A nanobody against a Sphingomonas GFA family protein

Target, a GFA family protein from Sphingomonas (possibly a single domain of it): MSIDGRCHCGACTVRLPRLPDSVTECNCSLCRATGFRGVYFRSDEIEIAGDFDSYVRSDIGEAFLRNFRCSNCGMATHWEPLTAPPHERMGVNANMLDPTAIAGLPVRHVDGASW

Starting nanobody: QVQLVESGGGLVQAGGSLRLSCAASGFTVSTSYMRWYRQAPGKEREWVAAIYGDEGSTYYADSVKGRFTISRDNAKNTVYLQMNSLKPEDTAVYYCNVKAPLSSNRYRFYWGQGTQVTVSA

The two are predicted to dock like this:
Amino acid sequence: MSIDGRCHCGACTVRLPRLPDSVTECNCSLCRATGFRGVYFRSDEIEIAGDFDSYVRSDIGEAFLRNFRCSNCGMATHWEPLTAPPHERMGVNANMLDPTAIAGLPVRHVDGASW
Amino acid sequence: QVQLVESGGGLVQAGGSLRLSCAASGFTVSTSYMRWYRQAPGKEREWVAAIYGDEGSTYYADSVKGRFTISRDNAKNTVYLQMNSLKPEDTAVYYCNVKAPLSSNRYRFYWGQGTQVTVSA
């Protein structure tokens, strides 16, 4: 059963193929600053639409992700590896999803700040 | 003003061929990641093929390798999916999809409206 999500203004949308198993909360400086909470899927199973601005972390030596946000409302939406798709793993901001749909999911805590 | 218009779908007998077209406007196909997906009734959408980069590297799902070919015509700003040896299981709505870099930090992810392909036994 697919799950739909959208940014705050609705201009950017995602569709996930199924309910994620968990929500990941990372304490790294970017996730803390943006409020991003991760759910993970392959890029070829995710439907994404909209106009996005992007950011590749400039504060680390070997950035490997491109981070996206809605170009209208600024909400952090997803990230992809810098390599060409299809990606084995990409992240979607769980906050794009209906909070009642994800309220019962376990929360995983990851120490990204140590990396 | 971004548009993706799929065409070329239709009814075809098993073993036959069709060529789908995805005409793009509002961005440049040659610098974008262009993909084909399909969705059969009652099933989840699945990726079919992709064409990337200046070199035009191509990628295929295992279910279509050897039968389908993705290509592009940069002068017409159009992507094609040549579908040969069609099987009833290839019956689906086929969608064109783009990840288009619009500037150094701006991207558009966009889906076409789809074109129906029906393969009869």
């Amino acid at each position: 059963m697919s799950i739909d999500g959208r940014c705050h203004c609705g201009a950017c949308t995602v569709r996930l193929p199924r309910l994620p198993d968990s929500v990941t909360e990372c304490n790294c400086s970017l996730c803390r600053a943006t409020g991003f909470r991760g759910v993970y899927f392959r890029s070829d199973e995710i439907e994404i639409a909209g106009d996005f601005d992007s950011y590749v972390r400039s504060d680390i030596g070997e950035a490997f992700l491109r981070n996206f946000r809605c170009s209208n409302c600024g909400m952090a939406t997803h990230w992809e590896p810098l390599t060409a798709p299809p990606h084995e793993r990409m992240g979607v901001n769980a906050n794009m999803l209906d909070p009642t749909a994800i309220a019962g999911l376990p929360v995983r805590h990851v120490d990204g700040a140590s990396w | 003003q971004v548009q993706l218009v799929e065409s070329g779908g239709g009814l075809v007998q098993a073993g036959g061929s069709l060529r789908l077209s995805c005409a793009a406007s509002g961005f440049t196909v040659s610098t974008s990641y262009m993909r084909w997906y399909r969705q059969a009734p009652g099933k989840e959408r699945e990726w079919v093929a992709a064409i990337y980069g200046d070199e035009g590297s191509t990628y295929y799902a295992d279910s279509v390798k050897g039968r389908f070919t993705i290509s592009r015509d940069n002068a017409k700003n159009t992507v094609y999916l040549q579908m040969n040896s069609l099987k009833p299981e290839d019956t689906a709505v086929y969608y064109c999809n783009v990840k288009a870099p619009l500037s150094s930090n701006r991207y558009r992810f966009y889906w076409g409206q789809g074109t129906q392909v029906t393969v009869s036994a």

The site centred on the target's strand and loop residues from Glu47 to Ser54, together with Arg66, Phe68, His78 and Glu80. The binder's CDR3 lay along this stretch, pairing its backbone with the target's Gly50, Phe52 and Ser54. To the sides, the binder's framework met the target's Asp44 and Glu47, while CDR1 and CDR2 touched its Pro85.

Residues are numbered sequentially along each chain, not by an antibody scheme. All structures and outcomes were computed, with each modelled complex judged at its interface, and none was measured. Each round made one substitution in the parent sequence, the best design up to that point.

1. Changing asparagine 105 to arginine in CDR3 scored level with the parent sequence, which was retained. Both residues hydrogen-bonded to the target's Ser54 through backbone, and the longer side chain found no partner. Elsewhere, the binder's Ala50 gained the target's Pro86, while its Tyr33 and Tyr52 left Pro85.

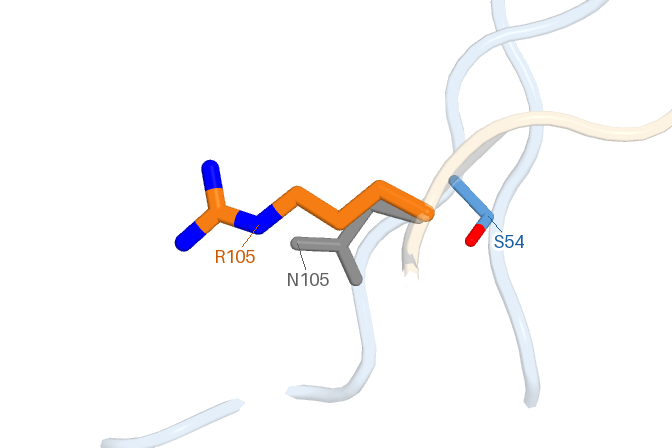
Asparagine 105 to arginine beside Ser54, with the old side chain gray, the new one orange and target residues blue. Throughout, dashed lines are the polar contacts of just the one model drawn; the description keeps to bonds found in a majority of the models.

2. Phenylalanine 109 to histidine, also in CDR3, scored below the parent and was dropped. Phenylalanine had rested against the target's Ile48, Ala49, Phe52, Phe68 and His78, with a backbone bond to Gly50. Histidine yielded no reliable complex, perhaps because a smaller, more polar ring suited this largely hydrophobic pocket poorly.

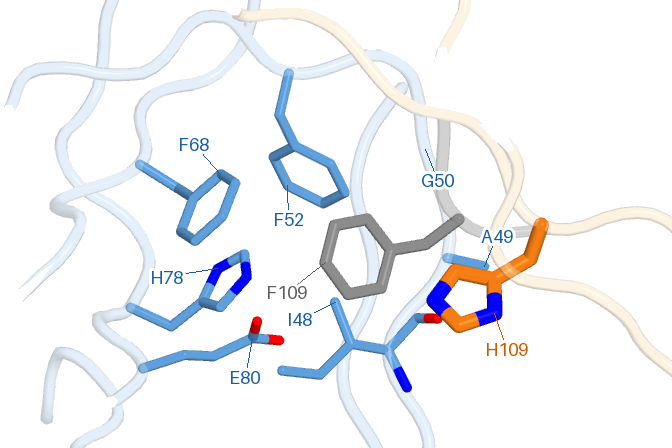
Phenylalanine 109 to histidine among the target's Ile48, Phe52, Phe68 and His78.

3. With phenylalanine 109 to tyrosine, the design scored far above the parent and replaced it. The ring kept the backbone bond and the packing, apart from Phe68, and added hydrogen bonds to the target's His78 and Glu80. The hydroxyl apparently satisfied the pocket's polar residues while the ring still covered its hydrophobic ones.

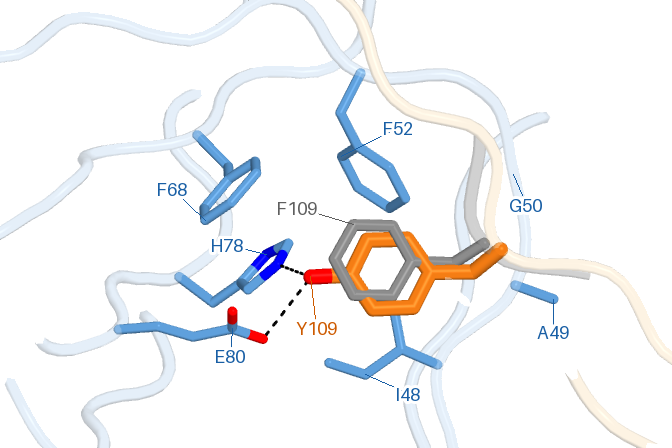
Phenylalanine 109 to tyrosine near the target's Phe52, His78 and Glu80.

4. Threonine 58 to isoleucine in CDR2 scored below the parent and was set aside. Neither residue made lasting contact with the target. Hydrogen bonds disappeared elsewhere, from the binder's Tyr37 to the target's Asp44 backbone and from the binder's Glu44 to the target's Ser2, so any effect was probably indirect.

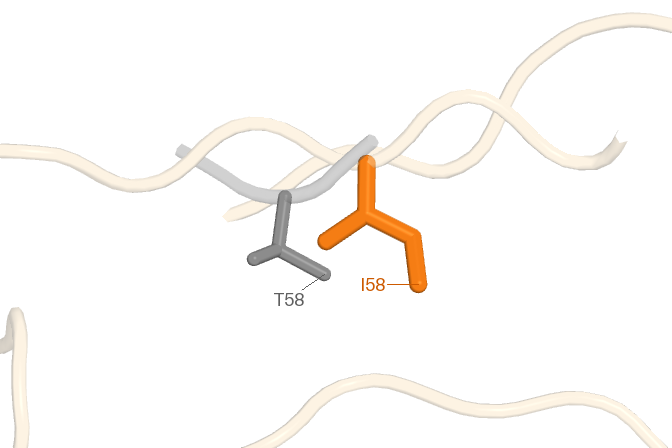
Threonine 58 to isoleucine, with no target residue near enough to draw.

5. The substitution of tyrosine 107 to threonine in CDR3 scored far below the parent. Tyrosine had paired its backbone with the target's Phe52, leaned on Ser54, Arg66 and Phe68, and hydrogen-bonded to Arg66. Threonine left the binder's placement uncertain, probably because a short, branched side chain could not span that surface.

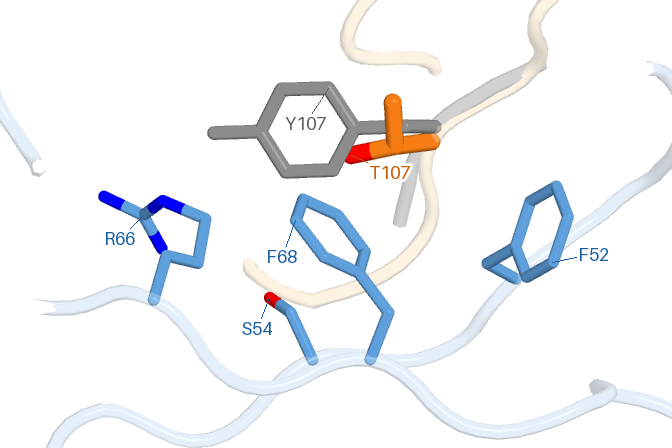
Tyrosine 107 to threonine by the target's Phe52, Ser54, Arg66 and Phe68.

6. Tyrosine 107 to serine scored far below the parent too. Again, no dependable complex was predicted. A hydroxyl close to the backbone seemed no replacement for one held out on an aromatic ring.

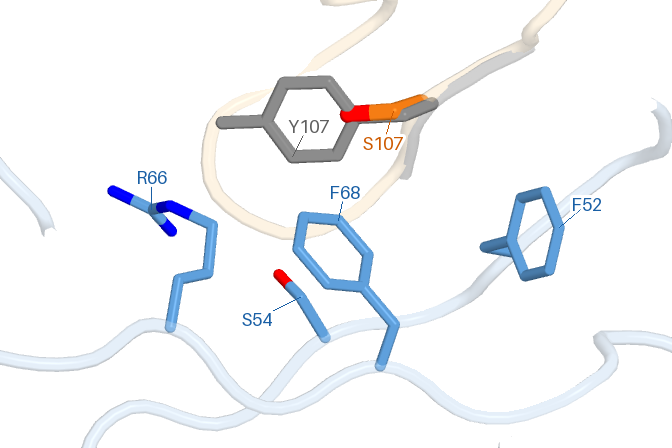
Tyrosine 107 to serine facing the target's Phe52, Ser54, Arg66 and Phe68.

7. Arginine 108 to serine in CDR3 scored above the parent and was carried forward. Packing and a salt bridge with the target's Asp51 gave way to a hydrogen bond with the same residue. The binder's Trp47 also gained the target's His87, while its Tyr33 and Tyr52 lost Pro85. A short donor may have met the aspartate at less cost in flexibility, though the contacts alone did not explain the gain.

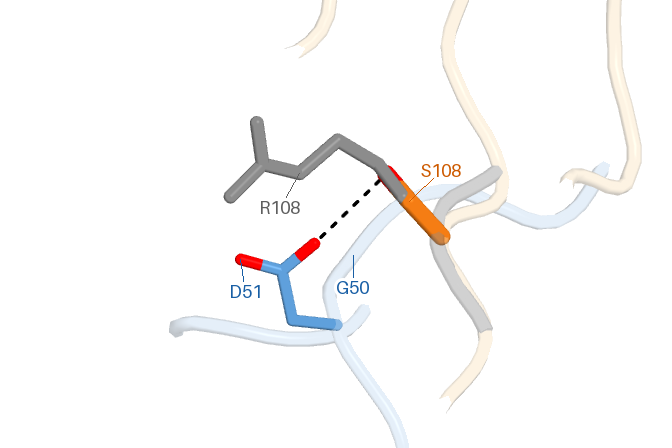
Arginine 108 to serine next to the target's Gly50 and Asp51.

8. Reverting tyrosine 109 to phenylalanine scored far below the parent. The ring kept all of tyrosine's packing, which in this parent included the target's Phe68, and also touched Glu80; the binder's Tyr59 gained the target's His87. The hydrogen bonds to His78 and Glu80 were gone, however, which pointed to the hydroxyl as the source of tyrosine's advantage.

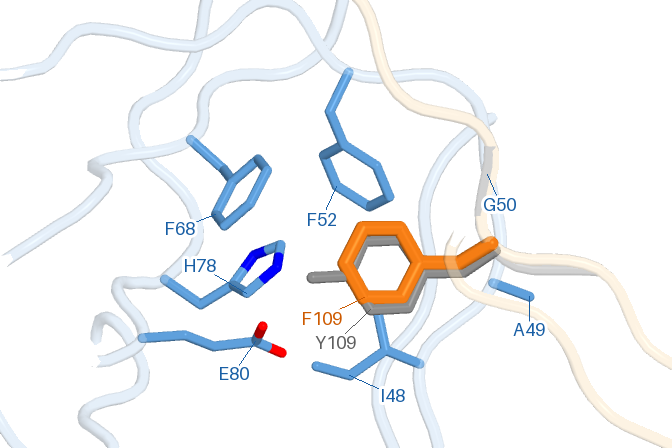
Tyrosine 109 to phenylalanine near the target's Phe68, His78 and Glu80.

9. For tyrosine 107 to glycine, the design scored far below the parent. No trustworthy arrangement emerged. Glycine offered nothing to lay against the target's Arg66 and Phe68, and may also have loosened the loop.

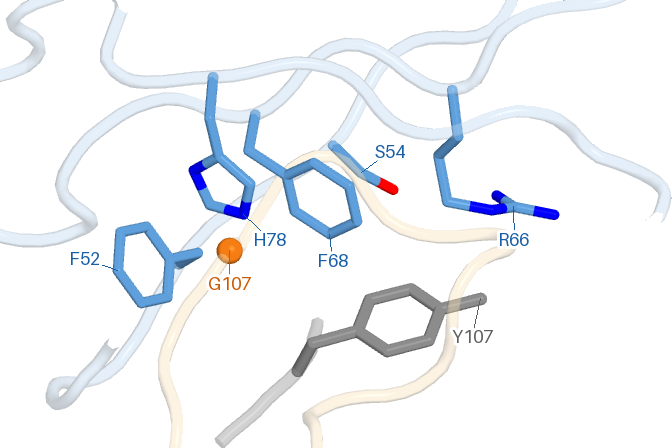
Tyrosine 107 to glycine, laid onto the earlier design's pose, with the target's Phe52, Ser54, Arg66 and Phe68.

10. Asparagine 105 to leucine scored on a par with the parent, which stayed. The backbone bonds to the target's Ser54 survived the exchange of a polar side chain for a hydrophobic one, suggesting that the amide contributed little.

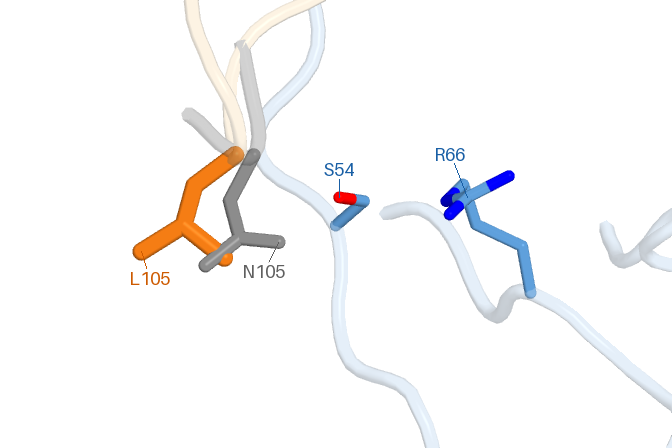
Asparagine 105 to leucine near the target's Ser54 and Arg66.

11. When tyrosine 107 was changed to leucine, the design scored far below the parent. Leucine preserved the backbone bond to the target's Phe52 and the packing on Phe68, but lost the contact with Ser54 and all contact with Arg66. Hydrophobic bulk alone appeared insufficient, although this did not separate the value of tyrosine's ring from that of its hydroxyl.

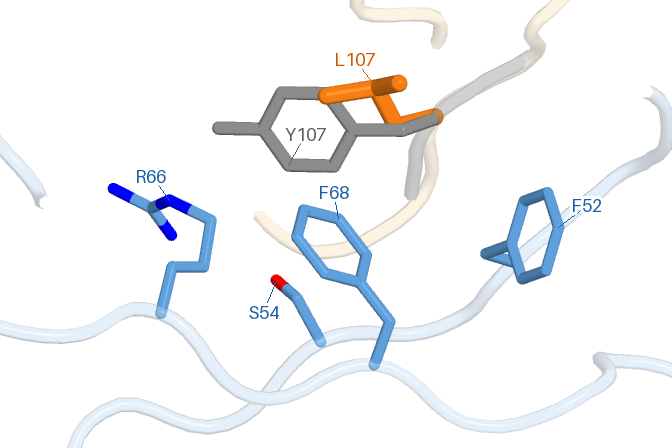
Tyrosine 107 to leucine among the target's Phe52, Ser54, Arg66 and Phe68.

12. Tyrosine 109 to arginine scored far below the parent. Arginine could in principle have paired with the target's Glu80, but the complex was not placed with confidence. A flexible, charged chain was presumably a poor fit against Ile48, Phe52 and Phe68.

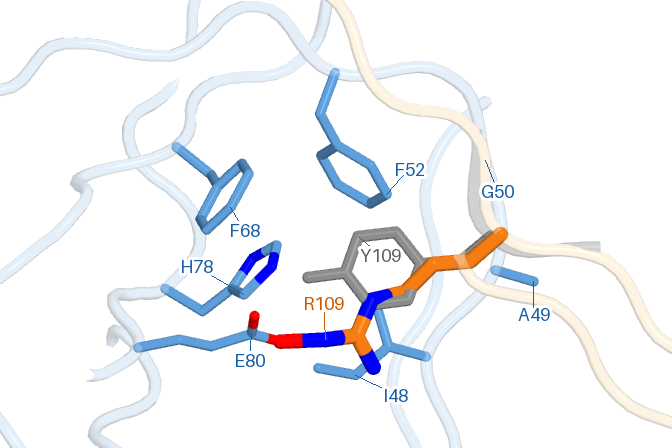
Tyrosine 109 to arginine by the target's Ile48, Phe52, Phe68 and Glu80.

13. Arginine 106 to serine in CDR3 scored about the same as the parent and was not adopted. A hydrogen bond to the target's Asp53 replaced the salt bridge, so the charge seemed dispensable. Unlike the same exchange at position 108, it brought no gain.

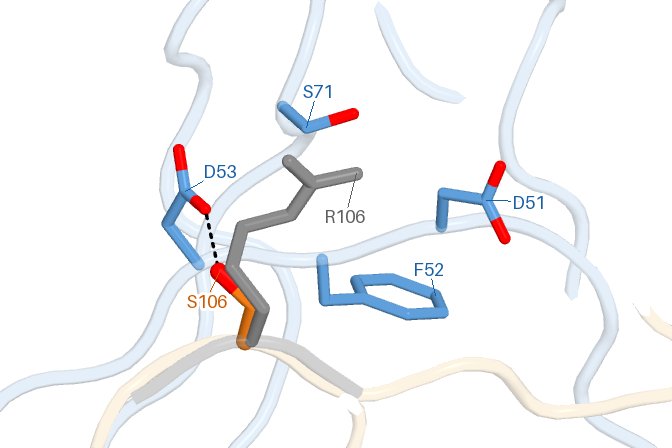
Arginine 106 to serine near the target's Asp51, Asp53 and Ser71.

14. Substituting tyrosine 109 to isoleucine gave a design that scored far below the parent. Isoleucine held on to the target's Ile48, Ala49, Phe52 and the Gly50 backbone, but no longer reached Phe68, His78 or Glu80. It seemed to fill only part of the pocket, and it had no polar tip.

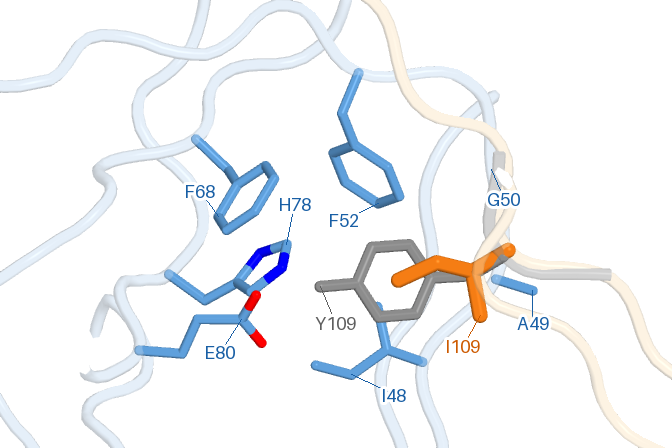
Tyrosine 109 to isoleucine among the target's Ile48, Ala49, Phe52, His78 and Glu80.

15. Asparagine 105 to serine scored level with the parent, which was kept. Shortening the side chain left the bonds to the target's Ser54 intact, as expected of a backbone interaction.

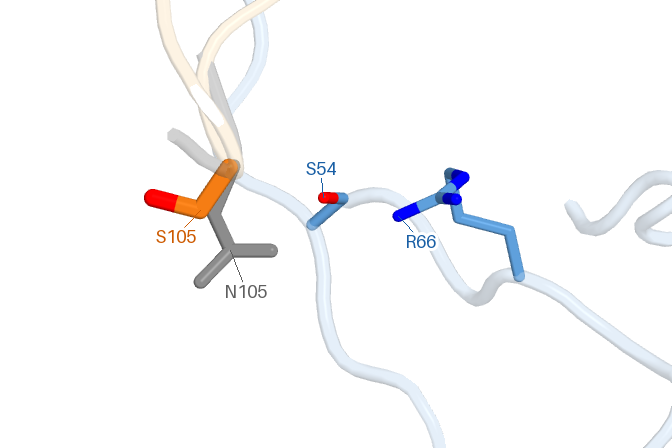
Asparagine 105 to serine beside the target's Ser54 and Arg66.

16. With asparagine 105 to phenylalanine, the design again scored neither clearly above nor below the unchanged parent. The bonds to the target's Ser54 persisted, and the ring added packing on Asp53. An aromatic face probably had little to gain from a charged side chain.

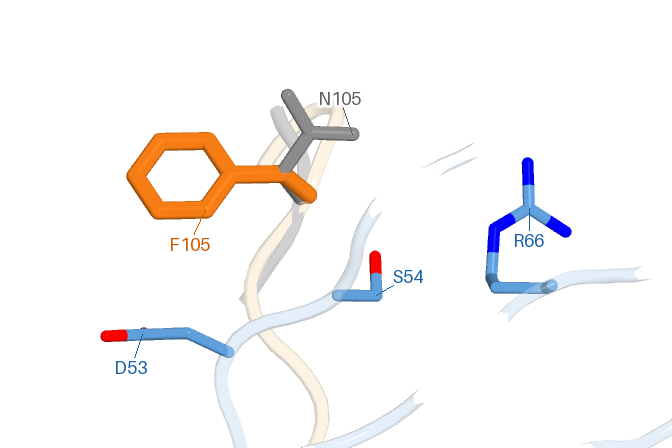
Asparagine 105 to phenylalanine near the target's Asp53, Ser54 and Arg66.

17. Threonine 58 to isoleucine, now made alongside Ser108, scored above the parent and took its place. Position 58 still had no stable contact with the target, but the binder's Tyr52 settled on the target's Pro85 and Pro86, while its Trp47 left His87. A small shift of CDR2 toward the prolines may have helped. The opposite result in round 4 suggested dependence on the surrounding sequence, which the contacts did not fully explain.

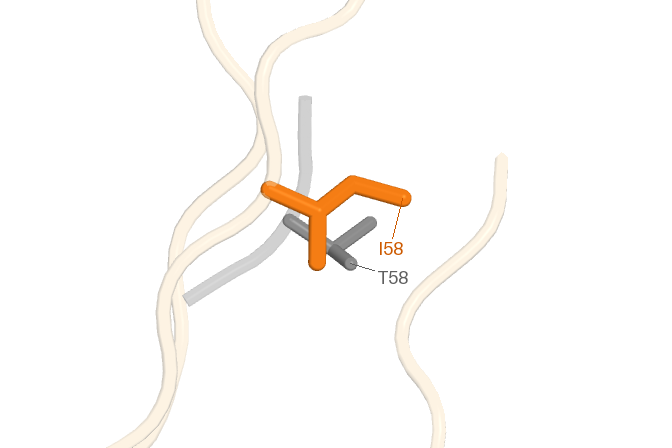
Threonine 58 to isoleucine, with no target residue within drawing range.

18. Aspartate 54 to serine in the binder's CDR2 scored below the parent and was discarded. Neither side chain engaged the target consistently, yet packing was lost between the binder's Tyr59 and the target's Pro85, and between the binder's Lys99 and the target's Glu80. The aspartate may have supported the loop's shape, but no direct contact accounted for the loss.

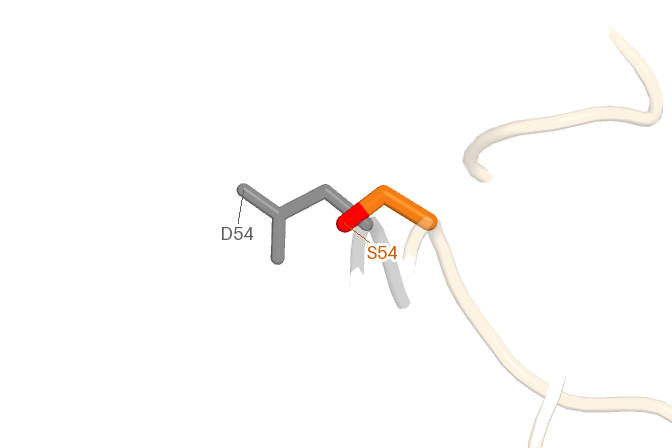
The binder's aspartate 54 to serine, with no target residue close enough to show.

The best design was that of round 17, combining phenylalanine 109 to tyrosine, arginine 108 to serine and threonine 58 to isoleucine. It scored far above the starting nanobody, and its interface was predicted with confidence.

Final nanobody: QVQLVESGGGLVQAGGSLRLSCAASGFTVSTSYMRWYRQAPGKEREWVAAIYGDEGSIYYADSVKGRFTISRDNAKNTVYLQMNSLKPEDTAVYYCNVKAPLSSNRYSYYWGQGTQVTVSA

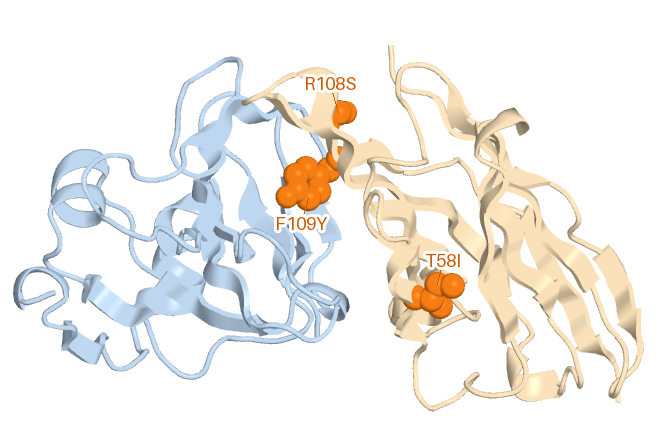
The whole final complex, with the target pale blue, the binder pale orange and the side chains that differ from the start as orange spheres.

The predictions favored a CDR3 paired by backbone with the target's Gly50, Phe52 and Ser54 and anchored by tyrosines at 107 and 109. Tyr107 covered the target's Arg66 and Phe68 and hydrogen-bonded to Arg66. Tyr109 set its ring against Ile48, Ala49 and Phe52, with its hydroxyl reaching His78 and Glu80. Between them, serine suited the target's Asp51 better than arginine did, whereas position 106 accepted either and position 105 tolerated every side chain tried.

Around this core, the final model retained salt bridges from the binder's Arg45 and Lys99 to the target's Glu47 and Glu80, and laid its Trp47, Tyr52 and Tyr59 against the target's Pro85–Pro86 loop; these binder positions were not varied. The predictions favored keeping the binder's Asp54, and favored Ile58 only alongside Ser108. Above all, they argued against small or aliphatic residues at 107, and against giving up either the ring or the hydroxyl at 109.